The target is a bacterial GIY-YIG domain-containing protein, and the binder is a 74-residue minibinder. All structures here are models, and computation, not experiment, decides whether a mutation strengthens, weakens or preserves binding.

Target sequence: MTQDIRVSARPARTGGAATHWHVYLLECADGTLYCGVTTDLARRLAQHNGLAPGGARYTSGRRPVRLLASRVCAHKSAALRLECAVKARPRAEKILFLQQGVVAPC

Starting binder: SYAKKLKAGLLSEEEKMAVAEELSDDLEDLEDAYEEEARRPGADGKKLAKLRRETREAFAEWREFTMLWAAEDD

Predicted starting complex, target first:
């Protein structure tokens, strides 16, 4: 039997970890950027591209959109604060800041 | 306002997400309108100033709502 449970990270509360919050950045067909937050990145991208109901008004006129970058946050508050910070930055800085930035007090 | 409804506990989690998306969409629409006017030959300076002011107001409303929503976890 080769199932070695030394991979000892508890699978504990992560079974309910539908609370992973993603802050994401899309490039729209017109070259503009859209920053948002979601708990299901794949579903949200499909919604933005019209492959499922519930897409944002902004992106529906600018399809197709593609995912440029994303970052996982453990808490809703961290994700919302990161989204605020990304929206406030110049376009040229958004990708790097989303991936590597430290969220200052907003 | 949405911020008042949020503080009063009148919004479900699903409703909070929908409000945040609507406010973000309003903001993005104004930013797009500003960029479109700025690209026009002979861009109207008064229209640009109005759009910039409206964009700042939309950003402030979105930020107020989302920061109050974020603070619920505190």
């Amino acid at each position: 039997m080769t199932q070695d449970i030394r991979v000892s990270a508890r699978p504990a509360r992560t079974g309910g970890a539908a609370t992973h919050w993603h802050v994401y950045l899309l490039e729209c067909a017109d070259g503009t950027l859209y920053c948002g937050v979601t708990t299901d990145l794949a579903r949200r991208l499909a919604q933005h591209n019209g492959l499922a109901p519930g897409g944002a008004r902004y992106t529906s006129g600018r399809r197709p959109v593609r995912l440029l970058a994303s970052r996982v946050c453990a808490h809703k508050s961290a994700a919302l604060r990161l989204e605020c910070a990304v929206k406030a930055r110049p376009r040229a800085e958004k990708i790097l800041f989303l991936q590597q930035g430290v969220v200052a007090p907003c | 306002s949405y911020a008042k409804k949020l503080k009063a506990g009148l919004l479900s989690e699903e409703e909070k997400m929908a409000v945040a998306e609507e406010l973000s969409d309003d903001l993005e629409d104004l930013e797009d309108a500003y960029e479109e006017e700025a690209r026009r030959p002979g861009a109207d300076g008064k229209k640009l100033a109005k759009l910039r002011r409206e964009t700042r107001e939309a950003f402030a409303e979105w930020r107020e709502f989302t920061m109050l929503w974020a603070a619920e976890d505190d």

The starting design meets the target with its second and third helices. Helix 2 is strongly acidic, with salt bridges from E13 to the target's K76, E21 to R44, D26 and D29 to R57, E28 to K87, and D32 to R62. Helix 3 lays W62, R63, M67, W69 and A70 along the target helix that runs through K76 and K87, and the binder's acidic tail pairs with the target's K76 and R81. Each candidate is made from, and compared with, the best design so far, called the baseline.

Problem. How does T66V, in binder helix 3, affect the design?

Solution. Predicted affinity increases. Threonine and valine both only graze the target's L80, and the binder's D73 stops packing against the target's K76, so the contacts offer no clear explanation. Valine has nearly the shape of threonine with a methyl in place of the hydroxyl, which may better suit a neighbouring leucine. T66V enters the baseline.

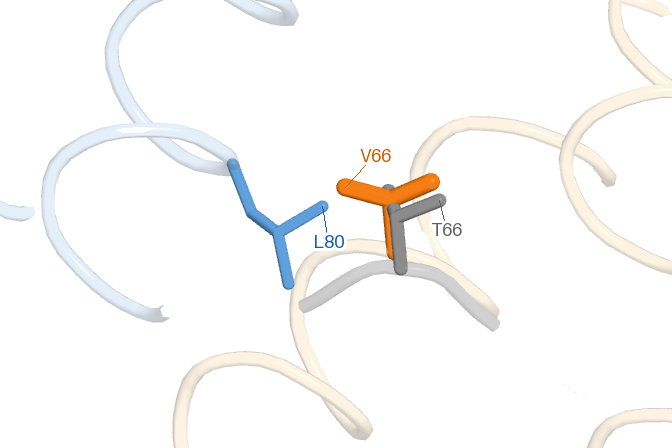
T66V beside the target's L80, with the old side chain in gray, the new one in orange and target residues in blue. These views use one predicted model apiece and draw its polar contacts as dashes; the discussion ignores those that don't recur across predictions.

Problem. What follows from E14L, in binder helix 2?

Solution. The candidate is inferior by the score. Neither side chain touches the target consistently. Elsewhere, binder D25 moves its packing from the target's R57 to A56, binder D32 settles against Y58, and binder R63 leaves C84. These shifts do not clearly account for the decline. E14 stays.

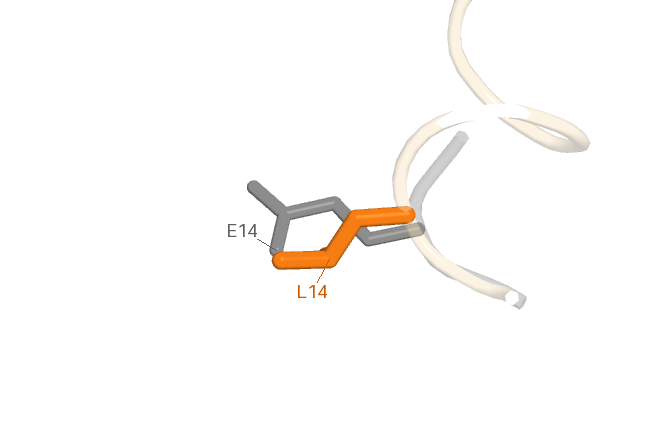
E14L, with the old binder laid onto the new pose and no target residue close enough to be drawn.

Problem. What does D74Q do at the binder's C-terminus?

Solution. Predicted affinity is about the same. The aspartate forms a salt bridge with the target's R81, whereas the neutral glutamine just brushes S77 and R81. An ion pair at the end of a chain may be too mobile and exposed to contribute much. The baseline keeps D74.

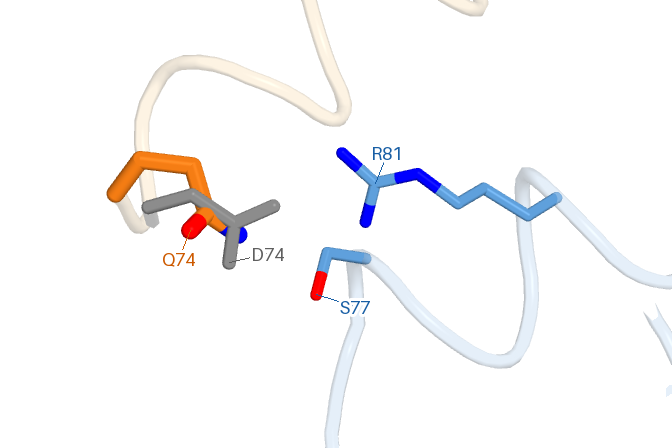
D74Q with the target's S77 and R81.

Problem. How does E14D, which shortens an acidic side chain in helix 2, compare?

Solution. The score hardly moves. Like glutamate, aspartate finds no lasting partner on the target. Binder D32 gains a hydrogen bond to the target's Y58, while binder R63 loses its packing on C84. Since both acids fare better than leucine, position 14 may prefer a charged or polar residue for reasons other than direct contact. The mutation is not kept.

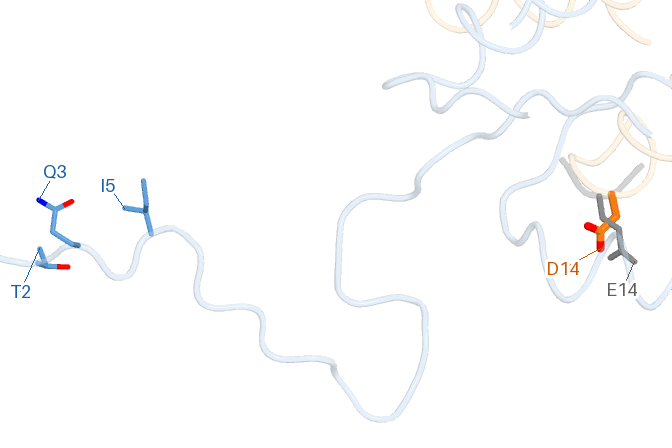
E14D with the target's T2, Q3 and I5.

Problem. What happens with M67K, in helix 3?

Solution. Predicted affinity decreases sharply. In the baseline, methionine packs against the target's R81 and C106, but lysine holds no steady contact. Binder F59 also loses its packing on the target's A88. A plausible reading is that this spot needs an uncharged packing surface, and that a positive charge is unwelcome beside the target's arginine. M67 is retained.

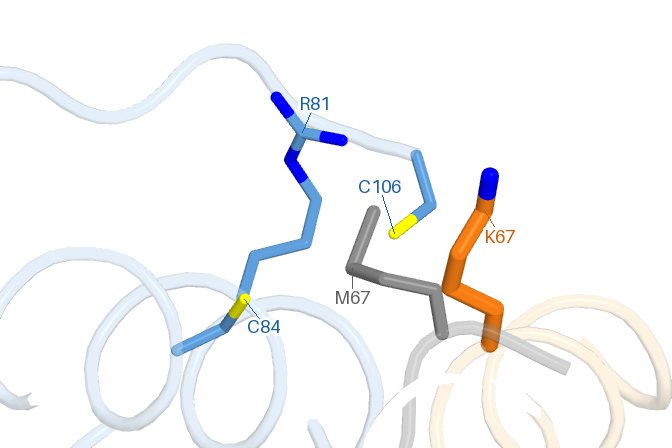
M67K with the target's R81, C84 and C106.

Problem. D29N removes a charge from helix 2. What is the result?

Solution. The candidate is level with the baseline by the score. The salt bridge to the target's R57 gives way to packing against Y58. Meanwhile binder D25 takes up a salt bridge with R57 and packs on A56, though it loses a hydrogen bond to Y34, and binder D32 packs on Y58. Neighbouring acids seem able to cover for one another around this arginine. D29 remains.

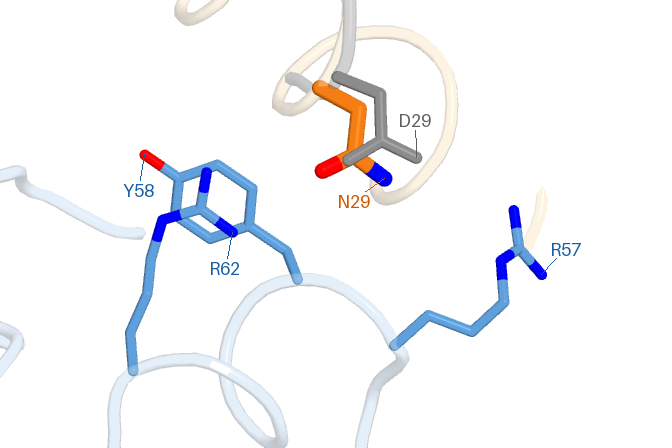
D29N with the target's R57, Y58 and R62.

Problem. How do F59L and V66L, both in helix 3, fare together?

Solution. The pair is far inferior by the score. F59 rests on the target's K87 and A88, and the smaller leucine loses steady contact there. L66 reaches further than valine, packing on the target's L80 and C84. Binder D73 regains its packing on K76, but the salt bridges from binder E13 to K76 and binder D29 to R57 disappear. Losing the aromatic ring, adding bulk at 66, or both could be responsible. Neither mutation is carried forward.

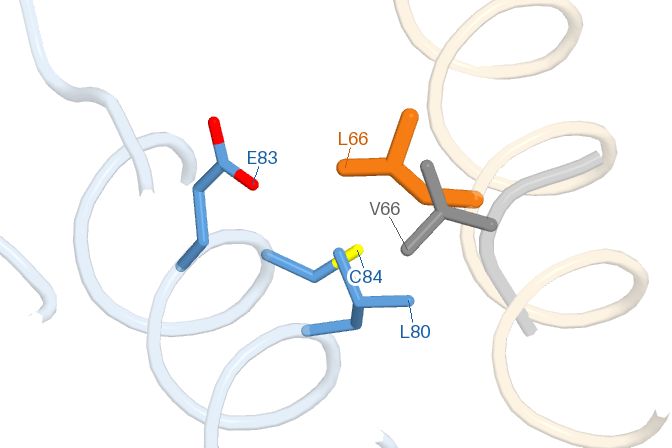
V66L with the target's L80, E83 and C84.

Problem. What is the effect of S24G in helix 2 combined with W62F in helix 3?

Solution. Predicted affinity increases. Glycine gives up the serine's hydrogen bond to the target's K87 and only skims that residue, while phenylalanine keeps the tryptophan's packing on E83, C84 and K87. Binder D32 now packs on and hydrogen-bonds to the target's Y58, and binder F59 reaches C84, though binder D25 stops packing on R57. Smaller side chains around K87 may let the helices seat more comfortably, but the gain cannot be assigned to either mutation alone. Both join the baseline.

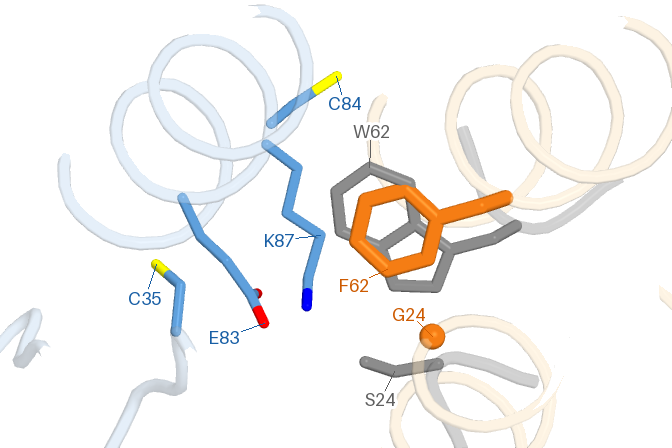
W62F and S24G with the target's C35, E83, C84 and K87.

Problem. What comes of pairing L27M in helix 2 with V66D in helix 3?

Solution. There is a decrease in predicted affinity. Methionine packs against the target's K87, which leucine hardly reaches, and binder D73 picks up packing on K76. Aspartate, like valine in this baseline, packs on the target's L80, but it also puts a negative charge near E83. That repulsion, next to a nonpolar residue, is a likely cost, although the two mutations are not tested separately. Both are dropped.

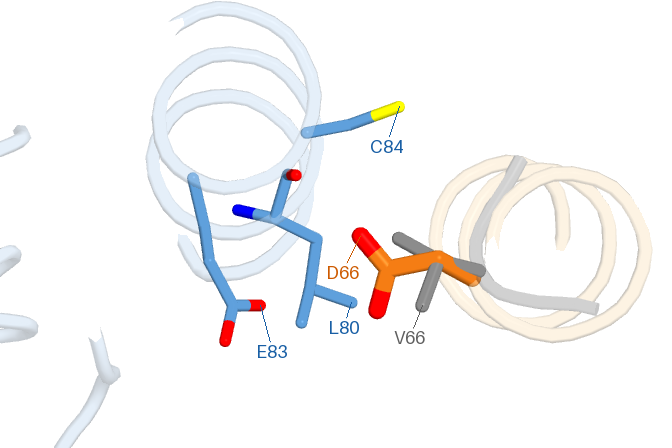
V66D with the target's L80, E83 and C84.

Problem. How does the design respond to M67W?

Solution. Predicted affinity holds steady. Tryptophan preserves the methionine's packing on the target's R81 and adds C84, while binder F59 loses its packing on K87. Read alongside M67K, this suggests that the site accepts hydrophobic side chains of quite different sizes, with no net reward for extra bulk. The baseline keeps methionine.

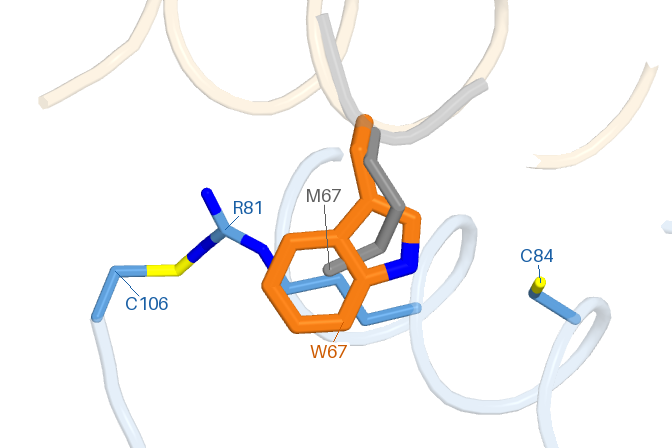
M67W with the target's R81, C84 and C106.

Problem. L27K adds a positive charge to helix 2. What does it do?

Solution. The candidate is superior by the score. Where leucine makes only glancing contact with the target's K87, lysine hydrogen-bonds to that residue's backbone. Binder D25 also gains packing on the target's Y34. The long, amine-tipped side chain can reach a backbone oxygen, and this appears to outweigh its closeness to the like-charged K94 of the target. L27K is added to the baseline.

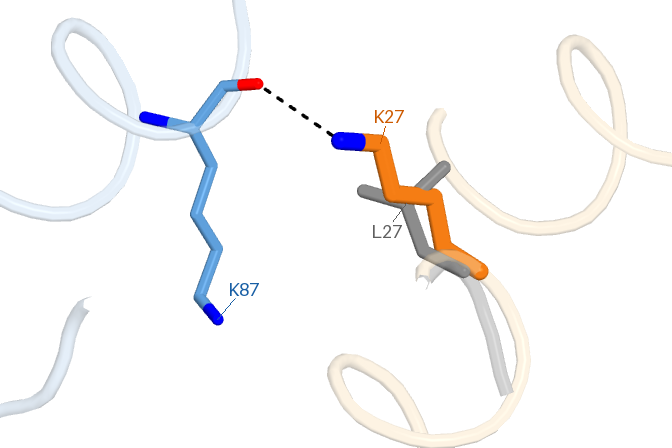
L27K with the target's K87.

Problem. What does the added hydroxyl of F62Y do in helix 3?

Solution. By the score, it makes little difference. Tyrosine still packs on the target's C84 and K87, and its contact with E83 becomes a hydrogen bond. That bond may only repay the cost of taking the two polar groups away from water. F62 is kept.

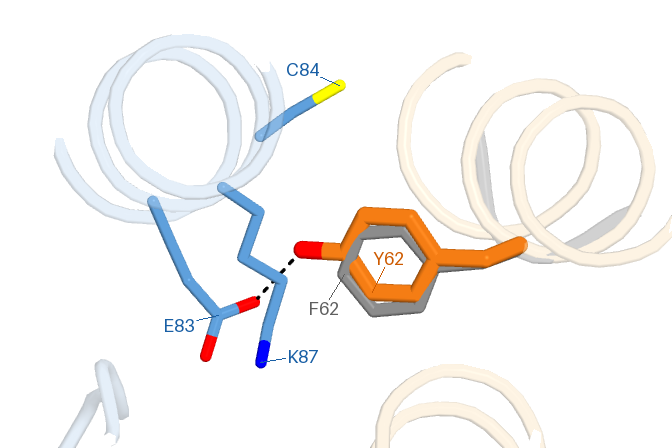
F62Y with the target's E83, C84 and K87.

Problem. What is the outcome of M17E, in helix 2?

Solution. Predicted affinity is essentially unchanged. Methionine lies against the target's W21 and V37, whereas glutamate has no stable contact, and binder D25 loses its packing on Y34. This hydrophobic patch therefore seems to contribute little, even though it looks like a good match for methionine. M17 stays in place.

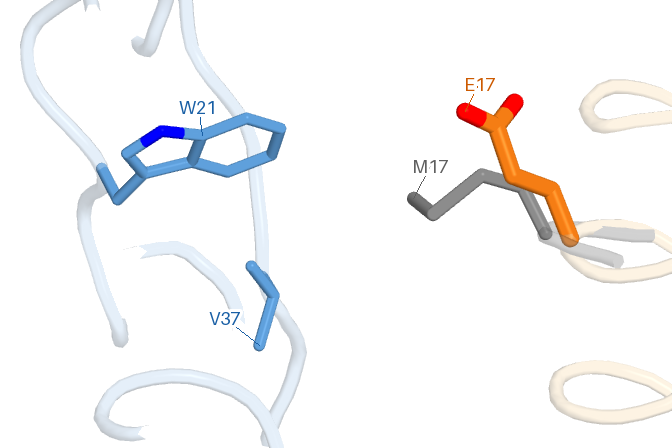
M17E with the target's W21 and V37.

Problem. How does an aromatic ring fare in helix 2, as D29F?

Solution. The two designs are comparable by the score. Phenylalanine trades the salt bridge with the target's R57 for packing on R57 and Y58, both of which offer flat surfaces to a ring. With aspartate, asparagine and phenylalanine all faring alike, position 29 looks permissive. The baseline is left as it is.

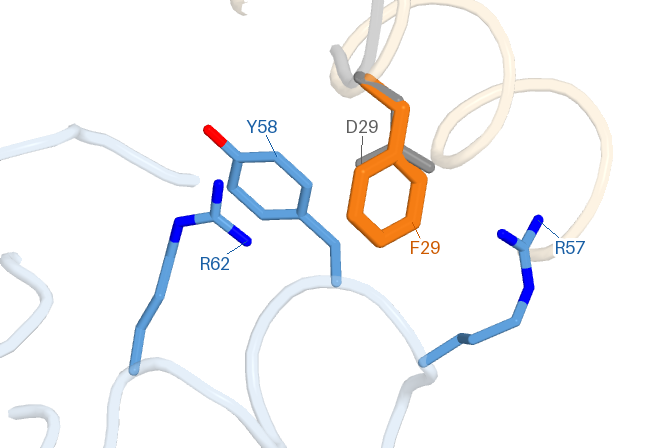
D29F with the target's R57, Y58 and R62.

Problem. What happens when D25L in helix 2 accompanies F62N in helix 3?

Solution. Predicted affinity decreases steeply, and the binder can no longer be placed reliably on the target. In the baseline, D25 hydrogen-bonds to the target's Y34 and to the backbone of R57 and Y58, and packs on both tyrosines. F62 covers the target's E83, C84 and K87. Leucine's side chain cannot make such hydrogen bonds, and asparagine lacks a broad nonpolar face, so each helix may lose an anchor. The share due to each mutation is unknown, and neither is adopted.

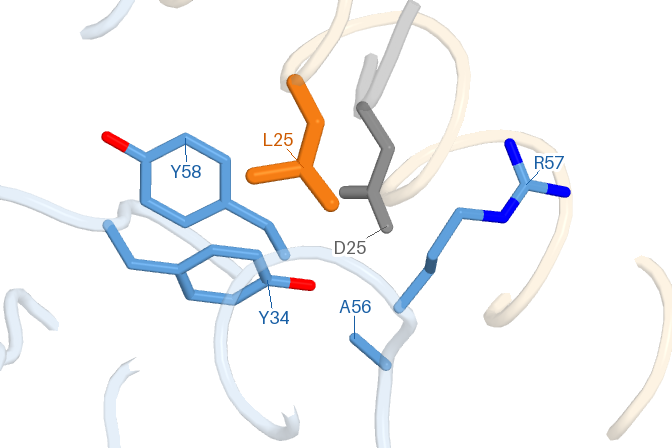
D25L with the target's Y34, A56, R57 and Y58.

Problem. How do D32W in helix 2 and V66F in helix 3 perform together?

Solution. The result is much inferior by the score. Binder D32 hydrogen-bonds to and packs on the target's Y58 and forms a salt bridge with its R62. Tryptophan only brushes those residues and the target's D30 and T32. F66 packs on the target's E83 as well as L80, yet binder M17 leaves W21 and binder E28 loses its salt bridge with K87. Lost polar contacts, crowding at 66, or both may explain the fall. Both mutations are discarded.

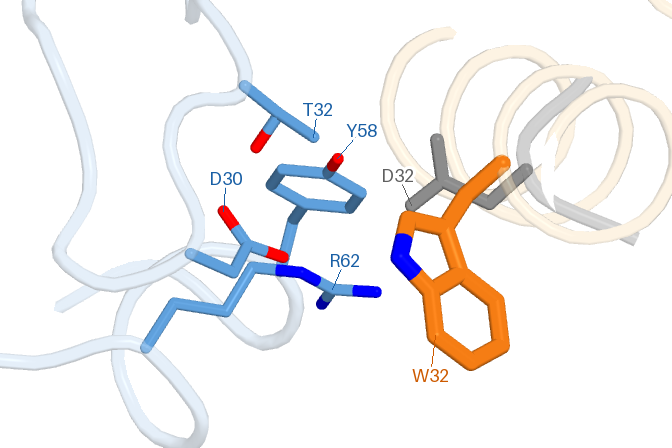
D32W with the target's D30, T32, Y58 and R62.

The best design overall carries S24G, L27K, W62F and T66V. Its predicted affinity is far higher than that of the starting design, and its interface is modelled with confidence.

Final binder: SYAKKLKAGLLSEEEKMAVAEELGDDKEDLEDAYEEEARRPGADGKKLAKLRRETREAFAEFREFVMLWAAEDD

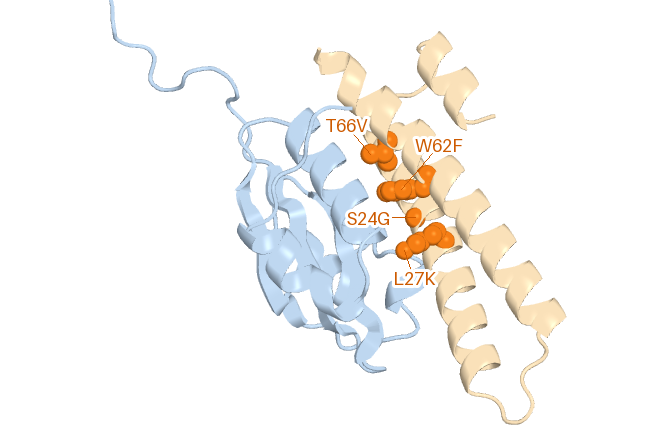
The whole final complex, with the target in pale blue, the binder in pale orange and the side chains that differ from the start as orange spheres.

For this target, the predictions favor a binder with one acidic helix and one packing helix. On helix 2, aspartates at 25 and 32 engage the target's Y34, R57, Y58 and R62, and lysine at 27 reaches the backbone of the target's K87. Glycine at 24 is favored in combination with phenylalanine at 62. On helix 3, the preferred pattern is phenylalanine at 59, phenylalanine or tyrosine at 62, a compact valine at 66 and a hydrophobic residue at 67. Together with W69 and A70, these cover the target helix from K76 to A88. Binder positions 17, 29 and 74 tolerate the changes tried.

The predictions argue against lysine at binder position 67 and leucine at 14. They also caution against a larger or acidic residue at 66, loss of the ring at 59 or 62, and hydrophobic replacements at 25 or 32, although that evidence comes entirely from paired mutations.